Biochemist: How does a small protein grip a surface that mixes exposed aromatic rings with charged side chains, many of them positive? That is the problem at this site on bacterial holo-[acyl-carrier-protein] synthase.

The target sequence is: MPLSLSSWRGIFHGKMIYGIGIDIIKIARFERALGRWGERLYKKVFTLEELSFCLKKAQPGKHLALRFAAKEAFLKALGIGMFQGVAWKEIEILNDPLGRPQIRLMGEAERICRKKGIKEVFVSISHEEEYGIAQVLLEV

The starting design, a 75-residue minibinder, is: DDEEILYEFVKDWADDDDMDEELLRLAAKLILEQIREMGLDDLSGVTFGQFLDAMDKIAENSPDGAEVMYRVLAQ

Structure prediction before any mutation:
């Protein structure tokens, strides 16, 4: 059977990277923003489930900052800014049973990913002292 | 029409039908001016963190700016 480039590209393109985004956040700076802008910021950025989870932690502001960084990293990976119709609550960071962060998409965020052919969304979050970092990878 | 984009966003953020429209437009203008002073000439690329930075800088730079930001964005 003769090999064709389109046939081989189809086989090897089953898993490709659409985009990668990274965000670094200074935790104390984000905590000050939460204090300054208050409940309006909480409600605009975080789902009730994210708030329920994070507010039970010893350092709630840290856990919220890390989720904020993940939402930012997701938007960077997708290549869109905050004024392009995706609400922050549409990008929800939840922990799986092993404590690893996962992203659940809703609304416009989900629709855009489906339209672009994105099959998987991966997230990794780390922190050290005053900084948090999140990385998001979008697989097609 | 960047100022109109920000006005609509700020109005949605405030989520208060009784909010003074002139105050909403002033907030949008201050935010746009601050974003441009930060070297961000294209709103399409502005991140959430950059938006929060602009809000913080306005609040830190003057008592009048702080009052506008607080009344519109902090509730």
């Amino acid at each position: 059977m003769p090999l064709s480039l389109s046939s081989w590209r189809g086989i090897f393109h089953g898993k490709m990277i659409y985009g990668i985004g990274i965000d670094i956040i200074k935790i104390a700076r984000f905590e000050r923003a939460l204090g300054r802008w208050g409940e309006r910021l909480y409600k605009k950025v975080f789902t009730l489930e994210e708030l329920s989870f994070c507010l039970k932690k010893a350092q709630p502001g840290k856990h919220l900052a890390l989720r904020f960084a993940a939402k930012e990293a997701f938007l960077k990976a997708l290549g869109i800014g905050m004024f392009q119709g995706v609400a922050w609550k549409e990008i929800e960071i939840l922990n799986d049973p092993l404590g690893r962060p996962q992203i659940r998409l809703m609304g416009e965020a989900e629709r855009i990913c489906r339209k672009k052919g994105i099959k998987e969304v991966f997230v990794s979050i780390s922190h050290e002292e005053e900084y948090g970092i999140a990385q998001v990878l979008l697989e097609v | 029409d960047d100022e109109e984009i920000l006005y609509e966003f700020v109005k949605d953020w405030a989520d208060d039908d009784d909010m003074d429209e002139e105050l909403l437009r002033l907030a949008a203008k201050l935010i746009l001016e601050q974003i441009r002073e930060m070297g961000l000439d294209d709103l399409s690329g502005v991140t959430f963190g950059q938006f929060l930075d602009a809000m913080d800088k306005i609040a830190e730079n003057s008592p009048d700016g702080a009052e506008v930001m607080y009344r519109v964005l902090a509730q």

Structural biologist: It has to cover the greasy parts without stranding the charges. Every structure and binding outcome here is a computer prediction, not a measurement.

Biochemist: Take the binder's Arg71 to Glu, in helix 4. The arginine has no lasting contact with the target.

Structural biologist: Predicted affinity rises, so this becomes the best design so far. Glu71 makes no lasting contact either, and binder Asp56 loses its salt bridge to target Arg29. The contacts don't explain the gain, though extra negative charge may suit a site rich in arginine.

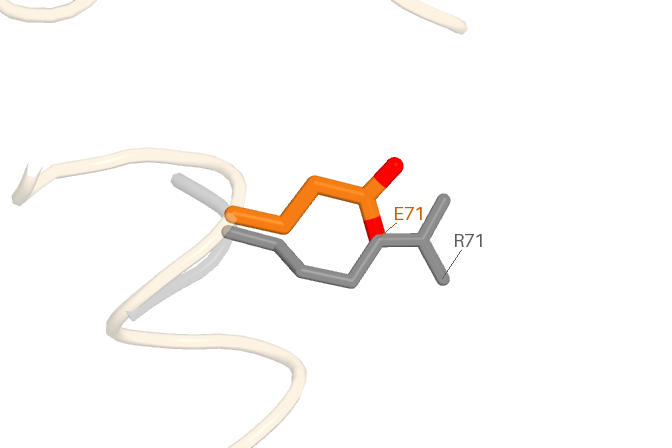
Arg71 to Glu, with the old side chain gray and the new one orange; target residues, blue in close-ups, are too distant to appear here. These views use one predicted model apiece and draw its polar contacts as dashes; the discussion ignores those that don't recur across predictions.

Biochemist: What about binder Ser44 to Thr? This loop serine makes a backbone hydrogen bond with target Gly81.

Structural biologist: The predicted effect is neutral, and serine stays. Thr44 has no stable hold on the target, which suggests that the Gly81 bond is dispensable.

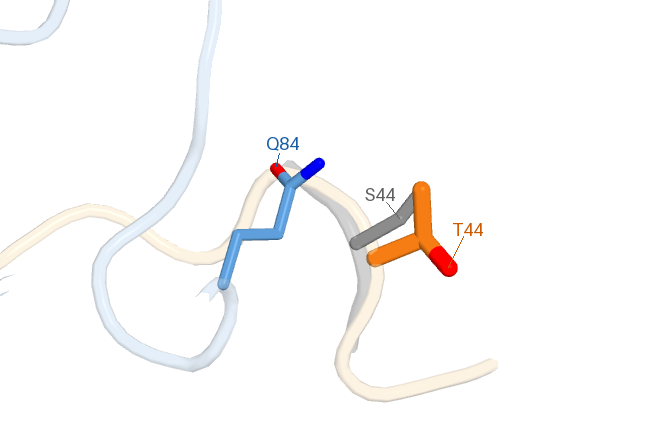
Ser44 to Thr, with target Gln84.

Biochemist: In binder helix 4, Met69 rests against target Trp37. Suppose we change Met69 to Leu?

Structural biologist: That is expected to help, and it joins Glu71 in the best design so far. Leu69 still lies against Trp37, while binder Asp56 regains target Arg29 and binder Ala59 meets target Arg36. The less flexible leucine may cover the ring at a smaller cost in lost motion.

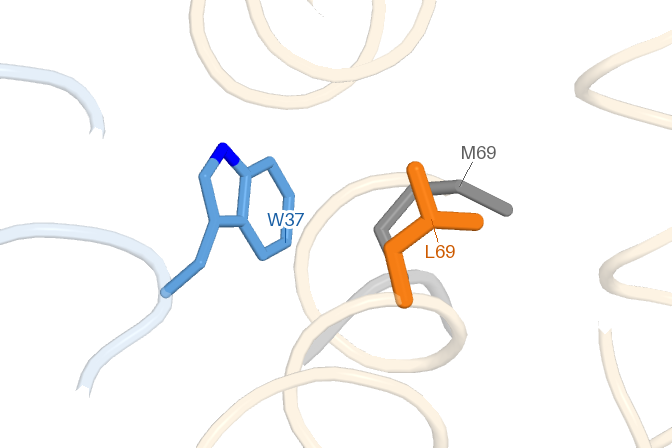
Met69 to Leu, with target Trp37.

Biochemist: And binder Val46 to Tyr? The loop valine touches target Met82 and Phe83, and hydrogen-bonds to Met82 backbone to backbone.

Structural biologist: Predicted affinity falls sharply, so valine is kept. Tyr46 retains the backbone bond and Phe83 but no longer packs against Met82. Farther off, binder Asp56 loses target Arg29 and Trp37. The large ring probably fits poorly here and shifts how the binder sits.

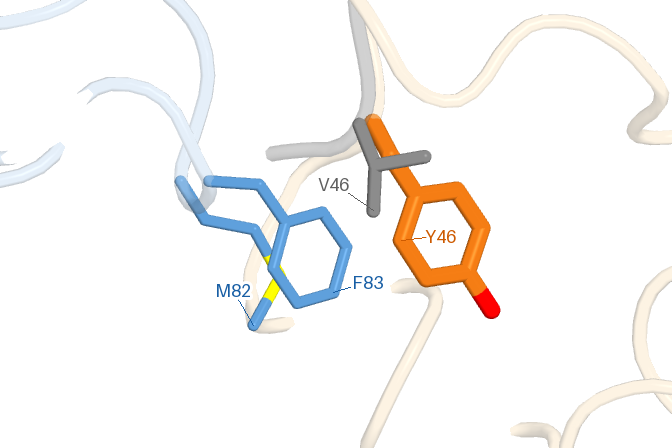
Val46 to Tyr, with target Met82 and Phe83.

Biochemist: Nearby, binder Leu43 leans on target Phe83. How does Leu43 to Phe fare?

Structural biologist: Predicted affinity holds steady, and leucine remains. Phe43 leans on the same ring, so either hydrophobic side chain seems adequate, with no evident bonus for an aromatic pair.

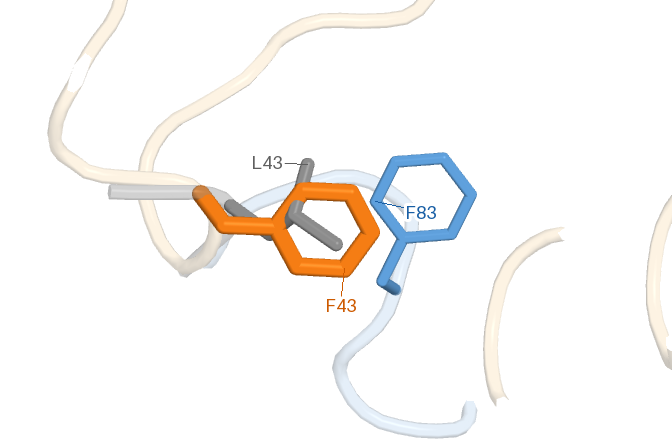
Leu43 to Phe, with target Phe83.

Biochemist: Consider binder Ser44 to Asn, again where the backbone bonds to target Gly81.

Structural biologist: It is expected to make little difference, and isn't adopted. Asn44 preserves that bond and adds contact with target Gln84, which apparently contributes little.

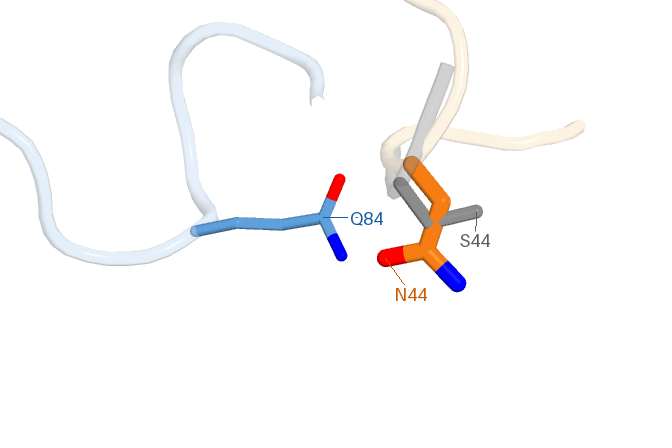
Ser44 to Asn, with target Gln84.

Biochemist: Binder Glu60, in helix 3, forms a salt bridge with target Arg36. What happens with Glu60 to Asn?

Structural biologist: The prediction is essentially unchanged, so glutamate stays. Asn60 hydrogen-bonds to Arg36 instead, while binder Asp56 loses its links to target Arg29 and Trp37. A neutral polar partner seems enough at position 60.

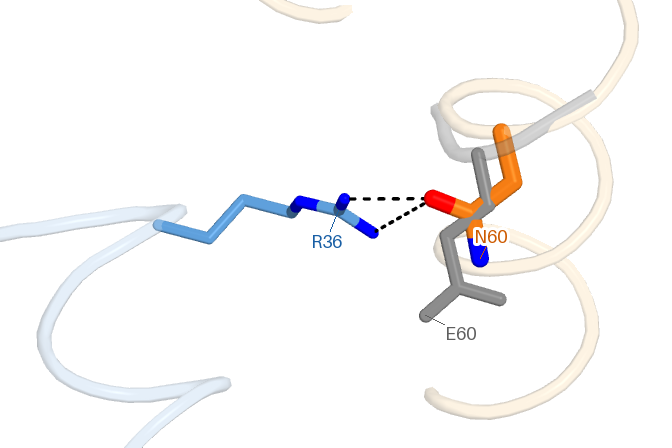
Glu60 to Asn, with target Arg36.

Biochemist: What if binder Ser44, with its backbone bond to target Gly81, goes to Tyr?

Structural biologist: The predicted effect is negligible, and we keep serine. Tyr44 gives up the bond and lies against target Gln84. There appears to be room for a ring, but no reward for it.

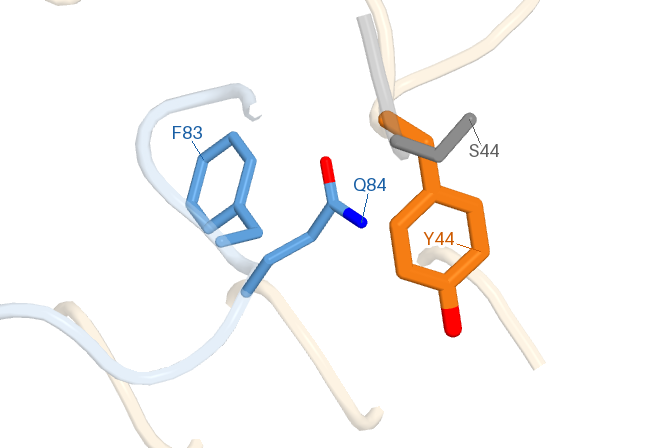
Ser44 to Tyr, with target Phe83 and Gln84.

Biochemist: Binder Asp53, in helix 3, pairs with target Arg29 in a salt bridge. Does Asp53 to Glu matter?

Structural biologist: Predicted affinity stays level, and aspartate is retained. The longer Glu53 only grazes Arg29, so this bridge probably carries little weight, as is common for ion pairs exposed to water.

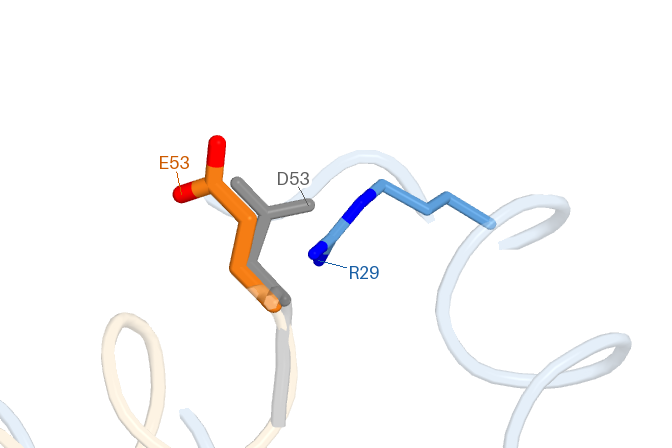
Asp53 to Glu, with target Arg29.

Biochemist: At the binder's C-terminus, Gln75 makes a backbone hydrogen bond with target Trp37. What does Gln75 to Asp do?

Structural biologist: It is expected neither to help nor to hurt, so glutamine stays. Asp75 keeps the bond, which needs no particular side chain, but sits close to the like charge of target Glu39. That repulsion might offset any benefit of added negative charge.

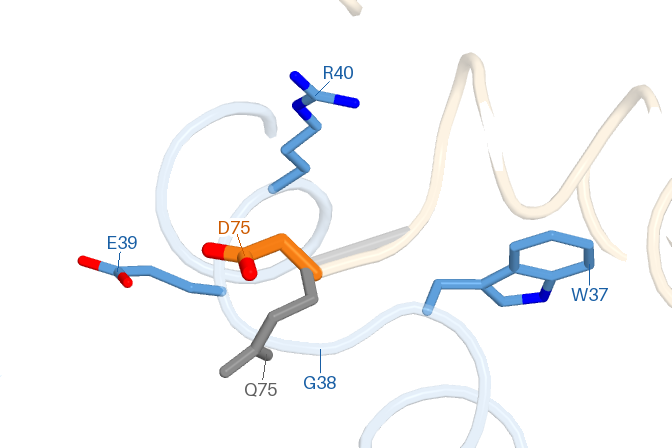
Gln75 to Asp, with target Trp37, Gly38, Glu39 and Arg40.

Biochemist: And binder Ser44 to Lys, putting a positive charge where the backbone meets target Gly81?

Structural biologist: Predicted affinity hardly moves, and the variant is set aside. Lys44 keeps the backbone bond and adds nothing. With threonine, asparagine, tyrosine and lysine all tolerated, this side chain likely faces mostly solvent.

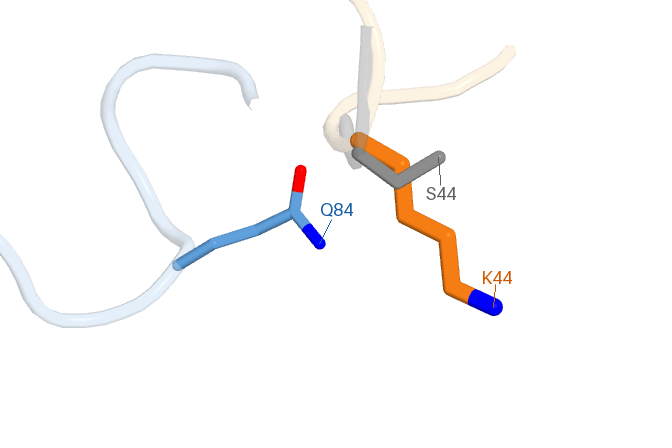
Ser44 to Lys, with target Gln84.

Biochemist: Binder Leu52, in helix 3, nestles against target Phe30, Ala33 and Leu41. How about Leu52 to Val?

Structural biologist: The predicted effect is negative, so leucine stays. Val52 merely brushes target Ala33, Trp37 and Leu41. One carbon shorter, it probably cannot fill this hydrophobic patch, and its branching near the backbone is also less suited to a helix.

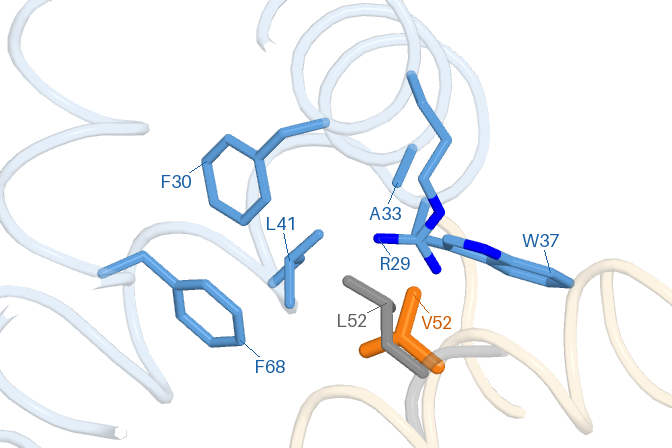
Leu52 to Val, with target Phe30, Ala33, Trp37 and Leu41 among the neighbors.

Biochemist: In the same helix, take binder Phe48 to Ser. The ring contacts target Phe68, Glu72, Leu75, Met82 and Trp88, and the backbone hydrogen-bonds to Glu72.

Structural biologist: Predicted affinity rises greatly, and Ser48 enters the best design so far. It keeps the backbone bond, still touches Phe68, Glu72 and Trp88, and adds side-chain hydrogen bonds to Glu72 and Trp88. Elsewhere, binder Phe51 reaches target Trp88, binder Trp13 reaches target Trp37, and binder Asp16 forms a salt bridge with target Arg40, although some contacts go, including the Gly81 bond. My inference is that the hydroxyl satisfies polar groups that the ring could only cover, while its small size lets the binder settle in.

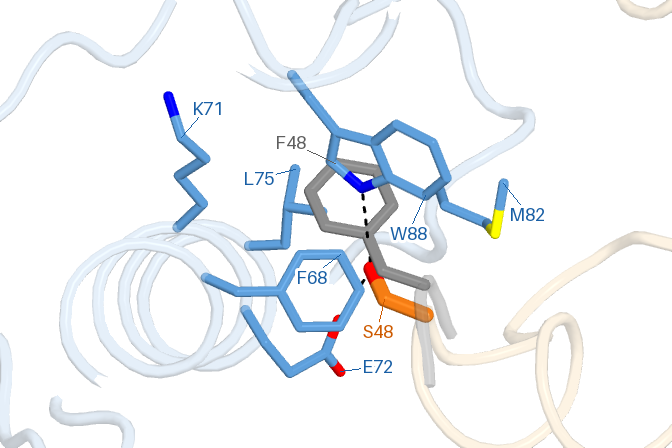
Phe48 to Ser, with target Phe68, Lys71, Glu72, Leu75, Met82 and Trp88.

Biochemist: Binder Ala14, in helix 1, hydrogen-bonds through its backbone to target Arg40. What comes of Ala14 to Glu?

Structural biologist: That substitution is expected to hurt, and alanine is kept. Glu14 forms a salt bridge with Arg40, but the backbone bond disappears, as does binder Asp16's bridge to the same arginine. Binder Trp13 also loses target Trp37, and binder Val46 its bond to target Met82. The new acid seems to compete for a partner that was already well served.

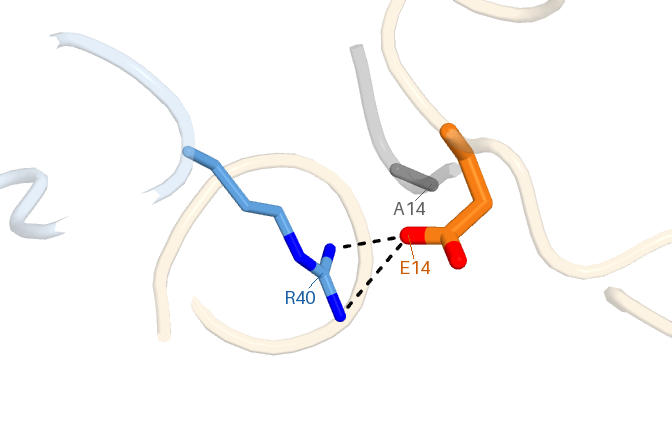
Ala14 to Glu, with target Arg40.

Biochemist: What about binder Val46 to Lys? Valine now touches target Phe83 and has its backbone bond to target Met82.

Structural biologist: The predicted effect is strongly negative, so valine stays. Lys46 loses both interactions and only skims target Gly81. Taken with the tyrosine variant, this suggests that the spot needs a compact hydrophobic side chain.

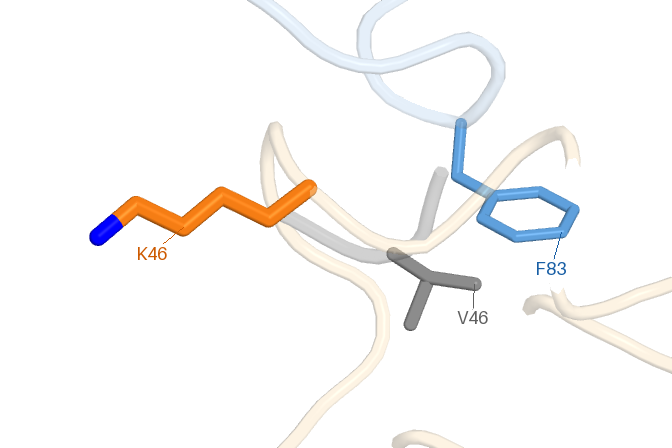
Val46 to Lys, with target Phe83.

Biochemist: And binder Leu52 to Met? In the current model, leucine contacts target Arg29, Phe30 and Phe68, with a backbone hydrogen bond to Arg29.

Structural biologist: Predicted affinity is about the same, and leucine remains. Met52 keeps only the Phe68 contact, so the contacts alone don't account for the tie. Methionine may simply have the hydrophobic reach that valine lacks.

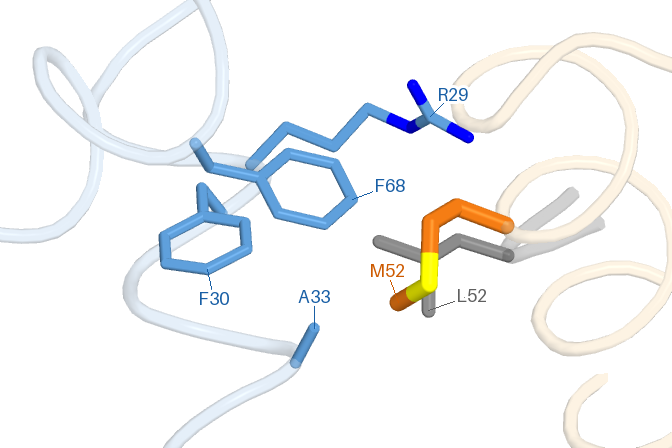
Leu52 to Met, with target Arg29, Phe30, Ala33 and Phe68.

Biochemist: Which design comes out best overall?

Structural biologist: The one carrying Arg71 to Glu, Met69 to Leu and Phe48 to Ser. Its predicted binding is far better than the starting design's, and its interface is modelled with confidence.

Its sequence is: DDEEILYEFVKDWADDDDMDEELLRLAAKLILEQIREMGLDDLSGVTSGQFLDAMDKIAENSPDGAEVLYEVLAQ

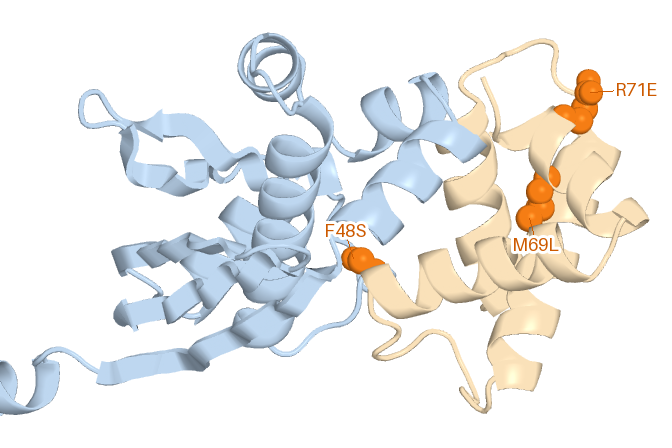
The final complex, with the target pale blue, the binder pale orange and the side chains that differ from the start as orange spheres.

Biochemist: So what does this target want from a binder?

Structural biologist: The predictions favor hydrophobic cover on two patches. Target Met82 and Phe83 meet binder Phe9, Val46 and Phe51, with Ile5, Leu6 and Leu43 also on Phe83. Target Trp37 is surrounded by binder Trp13, Met55, Leu69, Tyr70 and Leu73. Most of these positions were never varied, so their roles rest on the modelled structure alone.

Among the binder positions tested, the predictions favor a compact valine at 46, leucine or methionine at 52, leucine over methionine at 69, and above all a small, hydrogen-bonding serine at 48, facing target Glu72 and Trp88. Binder acids meet target Arg29, Arg36, Arg40 and Lys44, but the bridges from positions 53 and 60 look negotiable, and position 44 accepts everything tried. Away from the contact surface, glutamate is preferred to arginine at 71.

They argue against a bulky or charged residue at 46, a shorter one at 52, a phenyl ring at 48, and an acid at 14 that displaces existing bonds to target Arg40.